# Residue replacements in a nanobody designed against molybdenum cofactor biosynthesis protein B

Target, molybdenum cofactor biosynthesis protein B of Escherichia coli: SQVSTEFIPTRIAILTVSNRRGEEDDTSGHYLRDSAQEAGHHVVDKAIVKENRYAIRAQVSAWIASDDVQVVLITGGTGLTEGDQAPEALLPLFDREVEGFGEVFRMLSFEEIGTSTLQSRAVAGVANKTLIFAMPGSTKACRTAWENIIAPQLDARTRPCNFHPHLKK

Starting nanobody: QWQLVESGGGLVQAGGSLRLSCTASGFDFSYNLMGWYRQTAGNEREWVAFISNNGYDNYADSVKGRFTISRDNAKNTVYLQMNSLKPEDTAVYYCAALVFIGLKLVKYWGQGTPVTVSS

In silico complex, binder last:
């Protein structure tokens, strides 16, 4: 097994995708930063970009190319409106999609409204050994993804496997 | 090797209750996402309930309010408490463990436990 007995910090960049939020009211981005730091990881960059697929792509591509960034956490831009372009921005960048992230996220986030159900989009993938997760812009959605999927998989001690072998050095 | 074994199924009258159990062996249960699925003849398995390693749970609309999923990580066991059973709940119930192997989500299945709800 390639499972470690010790916690191994990762280097994380955080992106908030929003037309409305600035640093002062970026509650979901702050949640991700604070949660990653509390777990023992290093948050090495944080940015806010507009809901524009090219702005998202530009920032994420810079981190993909960087030697300093192993993981990108993206909050916002994943709904079903025209302005929700994060999946469309990111999918062409992936060398390999992590399809199970979206599947589990939707199971954990299943909501019913009357006789209908709503499921927010979430995508993950690997590009240049950079692991990228995109999730909805609410703190509740970020908590769901972080606590139940991301944090366990970024923990090198998680059995039987975790995502550490897929990260940059 | 890795096994999931369901128990607790049987015949029950409508309005009754059953408690299903699923015990895992051969892997550390505390890291796994667990779920219950069910299958009727001629149909695909349908999701019933899901519980994360942290105890966050969710349910299909058809069982919400009647079924409760829970887990006991010390015993490597997940439970499905089924109350107010209806004839349409008749199915073979399967436990599943959802595990990332590499970057892929893999589902491990038990052999199933039949539940019959008579009117």
């Amino acid at each position: 097994s390639q499972v470690s007995t010790e916690f191994i910090p990762t280097r994380i960049a955080i992106l908030t995708v929003s037309n409305r939020r600035g640093e002062e009211d970026d509650t979901s981005g702050h949640y991700l930063r604070d949660s990653a730091q509390e777990a023992g990881h290093h948050v090495v960059d944080k940015a806010i970009v507009k809901e524009n697929r090219y702005a998202i792509r530009a920032q994420v591509s810079a981190w993909i190319a960087s030697d300093d960034v192993q993981v990108v956490l993206i909050t916002g831009g994943t709904g079903l409106t025209e302005g929700d372009q994060a999946p469309e921005a990111l999918l062409p960048l992936f060398d390999r999609e992590v399809e199970g992230f979206g599947e589990v996220f939707r199971m954990l986030s299943f909501e019913e409204i009357g006789t209908s159900t709503l499921q927010s989009r979430a995508v993950a993938g690997v590009a240049n050994k950079t692991l990228i997760f995109a999730m909805p812009g609410s703190t509740k959605a970020c908590r769901t993804a972080w606590e139940n999927i991301i944090a366990p998989q970024l923990d090198a001690r998680t059995r039987p496997c975790n995502f550490h072998p897929h990260l940059k050095k | 090797q890795w096994q999931l074994v369901e128990s607790g199924g049987g015949l029950v009258q409508a309005g009754g209750s059953l408690r299903l159990s699923c015990t895992a062996s051969g892997f550390d249960f505390s890291y796994n996402l667990m779920g219950w699925y069910r299958q009727t003849a001629g149909n695909e398995r349908e999701w019933v309930a899901f519980i994360s390693n942290n105890g966050y749970d969710n349910y299909a609309d058809s069982v919400k309010g009647r079924f409760t999923i829970s887990r006991d990580n010390a015993k490597n066991t997940v439970y499905l408490q089924m109350n107010s059973l209806k004839p349409e709940d008749t199915a073979v119930y399967y436990c599943a463990a959802l595990v990332f192997i590499g970057l892929k989500l893999v589902k491990y299945w038990g052999q199933g436990t039949p539940v019959t709800v008579s009117s």

The site comprised a helical stretch of the target from Gly100 to Glu112, helical residues around Asn148, a loop around Pro160, and a patch formed by Arg96, Val98, Val126, Phe163 and His166. Numbering is sequential along each chain and follows no antibody scheme. All structures and binding changes were computed, not measured, and reflect a prediction model's assessment of each variant's interface.

Each variant was made from the working design, initially the starting nanobody. Replaced residues always belonged to the binder, whose binding loops are called CDR1, CDR2 and CDR3.

## Tyr31 to His and Leu105 to His

Tyr31 in CDR1 lay against target Thr158 and Arg159, and Leu105 in CDR3 against target Gly100, Glu103 and Val104. The replacements weakened predicted binding. The nanobody adopted another pose, with the His31 backbone hydrogen-bonded to target Arg157 and His105 grazing target Ala39 and Ala151. Neither replacement could be blamed separately.

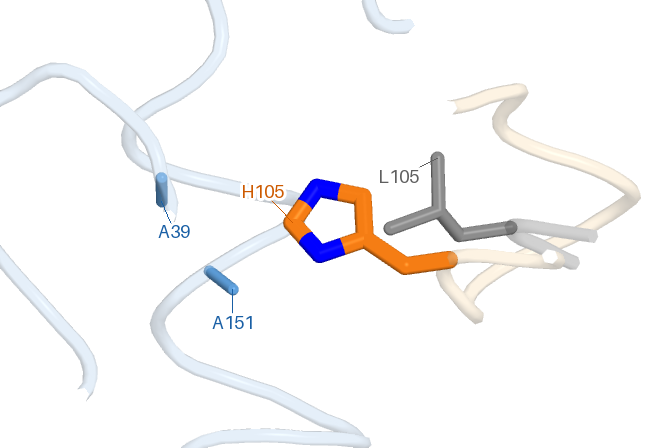
Leu105 to His near target Ala39 and Ala151 (blue), with the old side chain gray, the new one orange and the earlier binder overlaid on the new pose. The close-ups each come from a single predicted structure, whose polar contacts are dashed; the description keeps to bonds found in a majority of the models.

## Leu103 to Ala

Leu103 in CDR3 sat among target Arg96, Val98, Val126, Phe163 and His166. Predicted affinity was severely compromised by alanine. No reliable pose emerged, probably because a methyl group could not cover this largely hydrophobic patch.

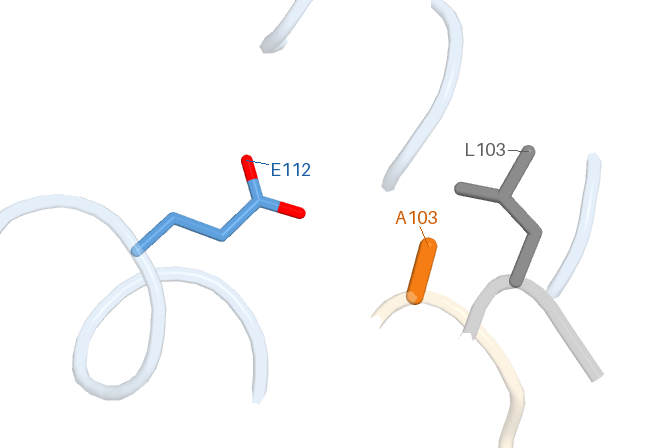
Leu103 to Ala and target Glu112, with the earlier binder overlaid on the new pose.

## Tyr31 to Asn and Asn53 to Thr

Tyr31 contacted target Thr158 and Arg159, while Asn53 in CDR2 only brushed target Asn148 and Pro152. The modelled interface became weaker. Asn31 kept the tyrosine's partners and Thr53 remained marginal. Elsewhere, despite some gains, binder Trp2 and Leu33 left target Pro160 and Val104, respectively, which may have contributed.

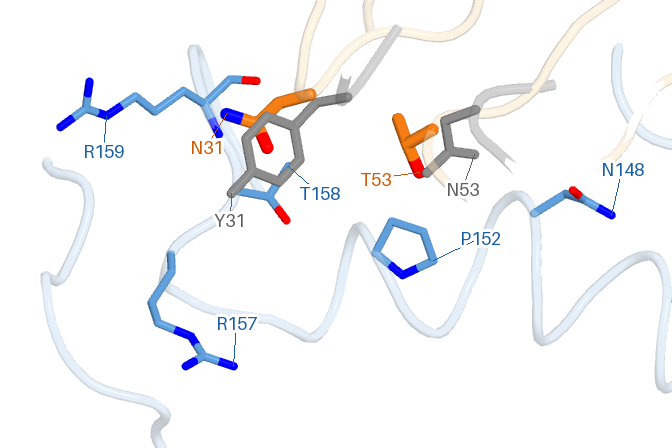
Tyr31 to Asn and Asn53 to Thr, with target Asn148, Pro152, Thr158 and Arg159.

## Leu103 to Tyr

Leu103 occupied the target patch around Val98 and Phe163. Tyrosine greatly weakened predicted binding. The nanobody could not be placed with confidence, suggesting that a long, rigid ring with a polar tip fitted the patch poorly.

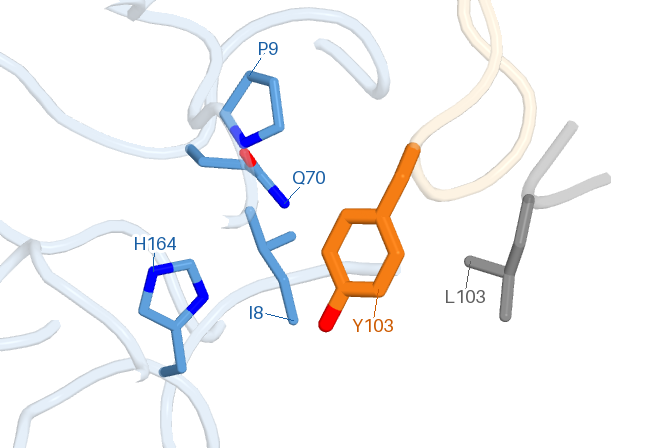
Leu103 to Tyr and target Ile8, Pro9, Gln70 and His164, with the earlier binder overlaid on the new pose.

## Tyr59 to His and Phe100 to Gln

Tyr59 in CDR2 grazed target Phe110, and Phe100 in CDR3 rested on target Gly100, Gln153 and Phe163. Expected affinity fell sharply, and the pose became uncertain. Exchanging a well-packed ring for a polar amide at position 100 was the likelier cause, although it was not isolated.

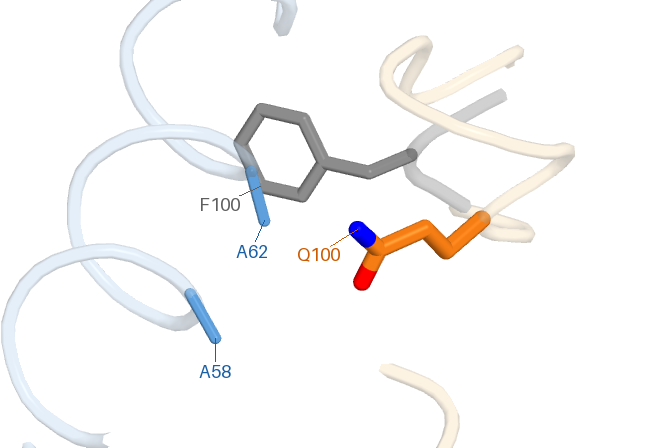
Phe100 to Gln and target Ala58 and Ala62, with the earlier binder overlaid on the new pose.

## Asn53 to Pro and Tyr56 to Gly

Asn53 lightly touched target Asn148 and Pro152, while Tyr56 in CDR2 lay on target Leu108 and hydrogen-bonded to its backbone. The modelled interface became neither clearly stronger nor weaker. Pro53 stayed peripheral and Gly56 made no lasting contact. New interactions, including binder Phe27 with target Pro160 and binder Asn32 with the target Arg159 backbone, may have compensated.

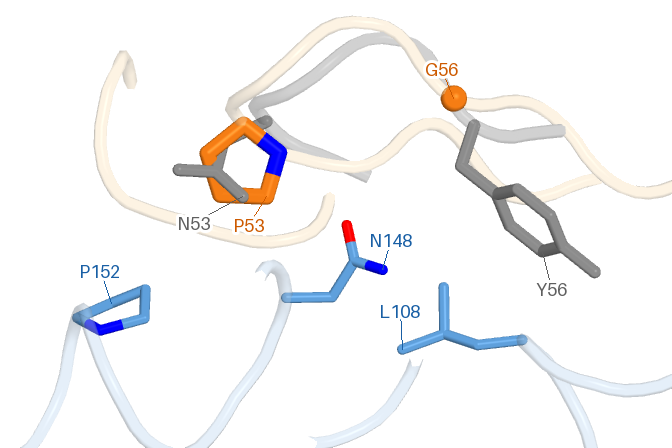
Asn53 to Pro and Tyr56 to Gly, with target Leu108, Asn148 and Pro152.

## Ser52 to Thr and Tyr56 to Trp

Ser52 in CDR2 hydrogen-bonded to target Asn148, and Tyr56 engaged target Leu108. The pair slightly strengthened predicted binding and entered the working design. Thr52 kept the hydrogen bond, Trp56 lay against target Arg143, Glu147 and Asn148, and framework Trp47 reached target Met107. The broad indole may have covered the aliphatic parts of its polar neighbours, but either replacement could have supplied the gain.

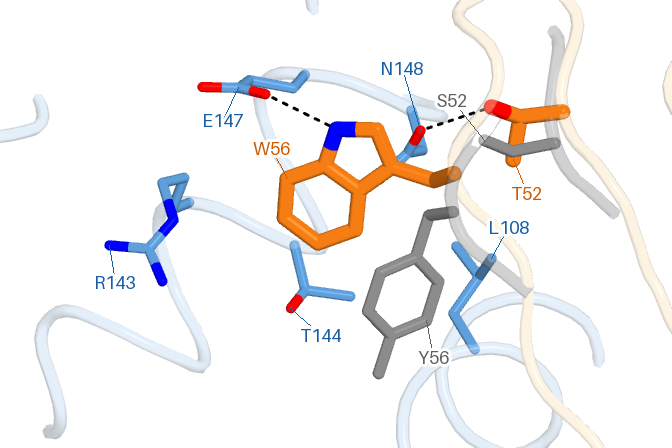
Ser52 to Thr and Tyr56 to Trp, with target Leu108, Arg143, Glu147 and Asn148.

## Tyr31 to Gln and Leu103 to Tyr

Tyr31 met target Thr158 and Arg159, and Leu103 the patch around target Val98. Predicted affinity was heavily compromised, with no dependable pose. Tyr103 alone had done the same, so it probably sufficed to explain the loss.

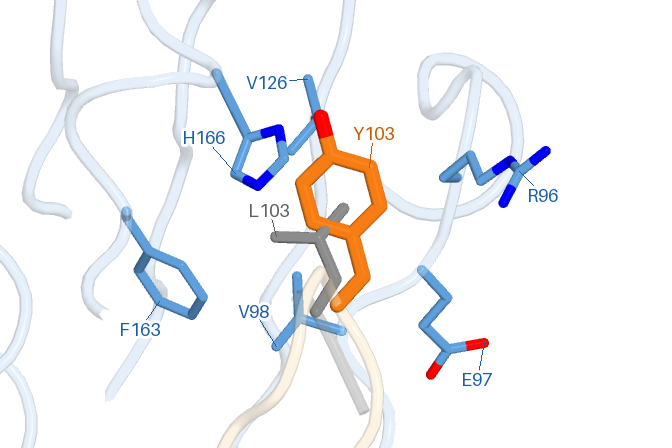
Leu103 to Tyr, with target Arg96, Val98, Val126, Phe163 and His166.

## Tyr31 to Glu and Asn58 to Met

Tyr31 touched target Thr158 and Arg159, while Asn58 in CDR2 hydrogen-bonded to the target backbone at Met107, Leu108 and Phe110. The computed interface became weaker. Glu31 retained only Thr158, forming no salt bridge with Arg159. Met58 rested on target Leu108 and Glu111 but lacked an amide for the backbone bonds. Either loss could have mattered.

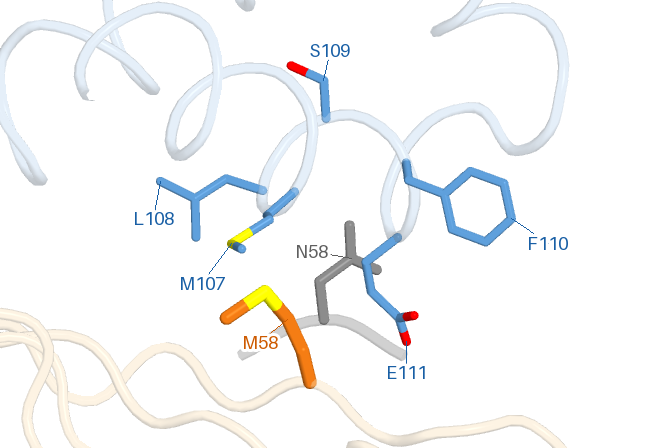
Asn58 to Met, with target Met107 through Glu111.

## Tyr31 to Asp and Leu105 to Asn

Tyr31 lay on target Thr158 and Arg159, and Leu105 covered target Gly100 and Val104. The replacements greatly weakened predicted binding. No trustworthy pose was found, plausibly because short polar side chains could not supply the nonpolar surface removed at one or both positions.

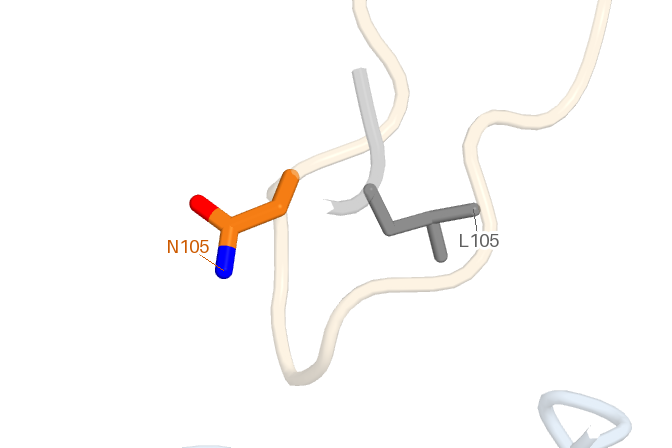
Leu105 to Asn, with the earlier binder overlaid on the new pose.

## Leu103 to Val

Leu103 spanned target Arg96, Val98, Val126, Phe163 and His166. Expected affinity dropped steeply with valine. Val103 reached only Arg96 and Val98. Together with the alanine and tyrosine variants, this suggested that the patch required leucine's length and shape as well as hydrophobicity.

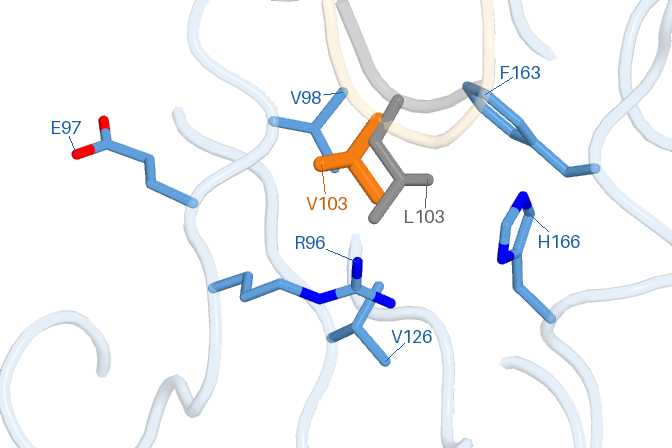
Leu103 to Val, with target Arg96, Val98, Val126, Phe163 and His166.

## Asn58 to Ile and Phe100 to Tyr

Asn58 bonded to the target backbone around Leu108, and Phe100 contacted target Val98, Gly100, Gln153 and Phe163. The modelled interface probably became weaker. Tyr100 added hydrogen bonds to the target backbone at Glu99 and Phe101, whereas Ile58 lay on target Met107 and Leu108 without any. The lost bonds, and reduced packing by binder Phe50 and Leu98, may have outweighed the additions.

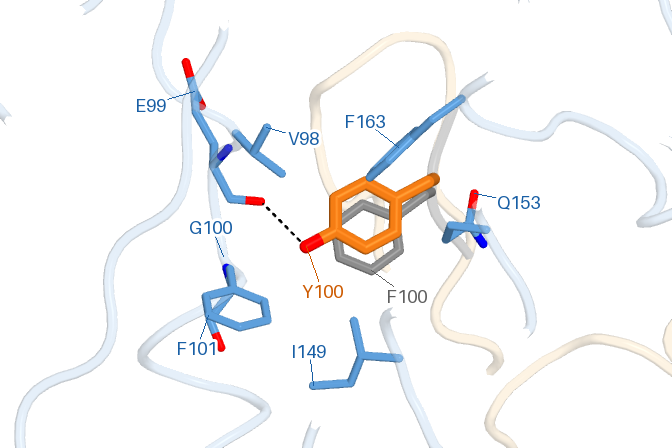
Phe100 to Tyr, with target Val98 through Phe101, Gln153 and Phe163.

## Asn54 to Lys and Tyr59 to Val

Asn54 in CDR2 hydrogen-bonded to the backbone of target Glu147, and Tyr59 skimmed target Phe110. The replacements left predicted binding essentially unchanged. Lys54 and Val59 made only glancing contacts, but a new bond from binder Trp56 to the target Leu108 backbone may have offset the loss.

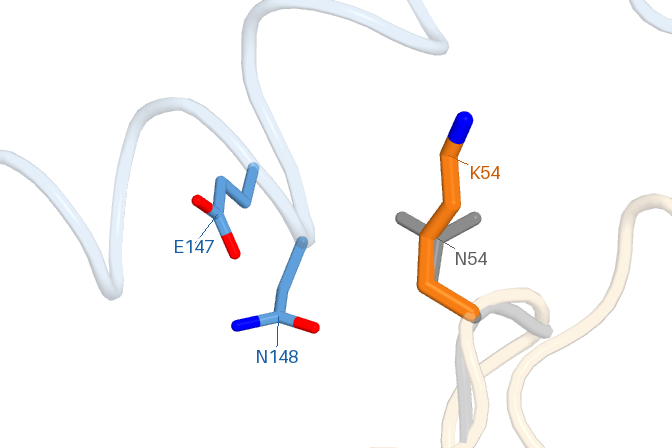
Asn54 to Lys, with target Glu147 and Asn148.

## Asn58 to Arg and Ile101 to Leu

Asn58 bonded to the target backbone around Leu108, while Ile101 in CDR3 brushed target Pro160 and Cys161. Predicted affinity was practically unaltered. Leu101 remained peripheral, and Arg58 kept the hydrogen bond to Leu108. Unlike methionine and isoleucine, arginine has a side chain that donates such bonds, which may explain why it was tolerated.

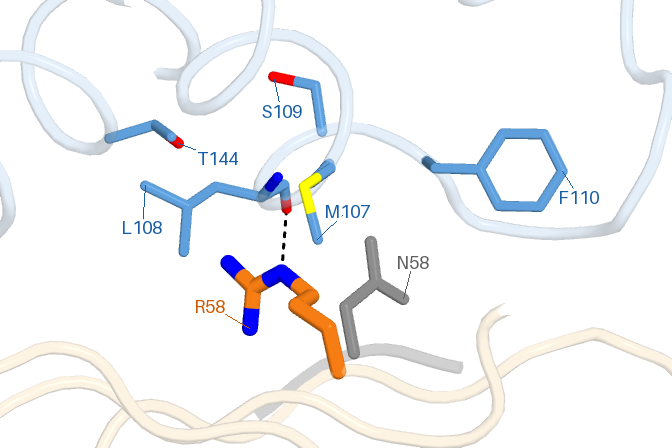
Asn58 to Arg, with target Met107 through Phe110 and Thr144.

## Thr52 to Ser and Lys107 to Gln

Thr52 hydrogen-bonded to target Asn148, and Lys107 in CDR3 formed a salt bridge with target Glu103. The computed interface became weaker. Ser52 scarcely reached target Leu108 and Asn148, and neutral Gln107 had no stable partner. Losing the charge pair, the threonine methyl group or both could have been responsible.

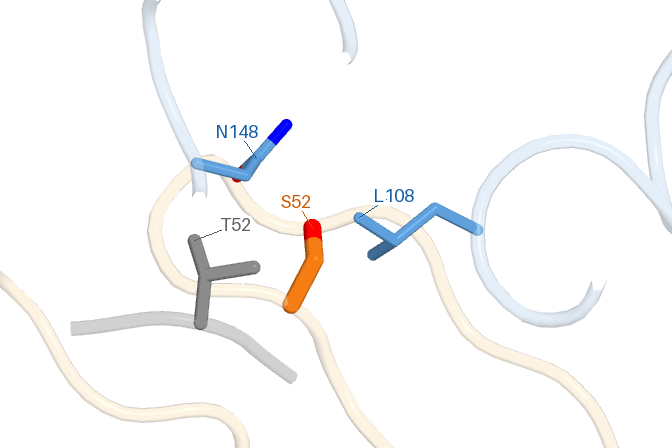
Thr52 to Ser, with target Leu108 and Asn148.

## Leu33 to Tyr

Leu33 in CDR1 only just reached target Val104 and Asn148. Tyrosine strengthened predicted binding and was carried forward. Tyr33 pressed against Val104 and hydrogen-bonded to the Asn148 backbone. Its nonpolar ring and distal hydroxyl apparently suited a gap that leucine had left underfilled between the target's helical stretches.

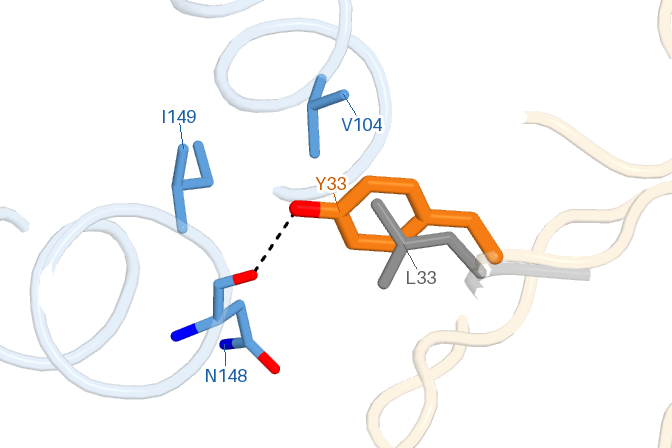
Leu33 to Tyr, with target Val104, Asn148 and Ile149.

## Asn53 to Pro and Val99 to Ile

Asn53 had no persistent target contact, and Val99 in CDR3 rested on target Pro160. The modelled interface became slightly stronger, and both replacements were kept. Pro53 likewise had no partner and Ile99 still met Pro160, so the contacts did not explain the gain.

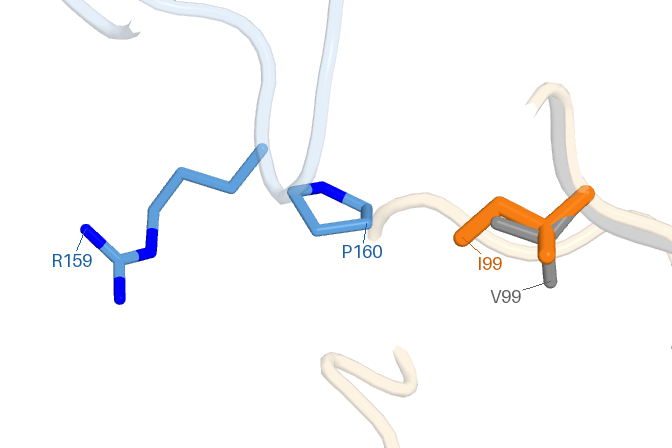
Val99 to Ile, with target Arg159 and Pro160.

## The resulting design

The best design combined Leu33 to Tyr, Ser52 to Thr, Asn53 to Pro, Tyr56 to Trp and Val99 to Ile. Its interface was confidently modelled, and its predicted binding was far better than at the start.

Final sequence: QWQLVESGGGLVQAGGSLRLSCTASGFDFSYNYMGWYRQTAGNEREWVAFITPNGWDNYADSVKGRFTISRDNAKNTVYLQMNSLKPEDTAVYYCAALIFIGLKLVKYWGQGTPVTVSS

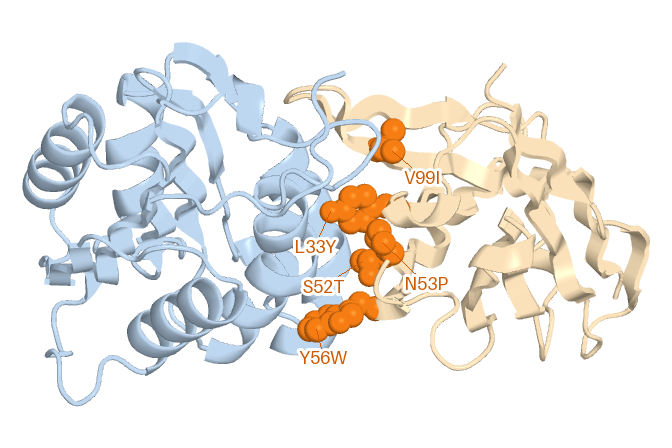
The whole final complex, with the target pale blue, the binder pale orange and side chains that differ from the start as orange spheres.

## What the predictions favored

The predictions favored a hydrophobic CDR3, above all Leu103 against target Val98, Val126 and Phe163, where alanine, valine and tyrosine were each very costly. Binder Phe100 near target Phe163 and Leu105 on target Val104 also appeared important, as did Tyr31 on the target loop, although these were only replaced alongside other residues.

Around this core, the favored side chains combined packing with hydrogen bonding. Binder Tyr33, linking target Val104 and Asn148, gave the only gain traceable to a single replacement. Binder Thr52 and Trp56 together helped slightly near Asn148, and a hydrogen-bond donor at position 58 seemed to suit the target backbone around Leu108. Binder positions 53, 54, 59 and 101 accepted some variation.

The predictions argued against resizing Leu103 and, less conclusively, against more polar residues at binder positions 100 and 105, nonpolar residues at 58, and the removal of Tyr31 or Lys107.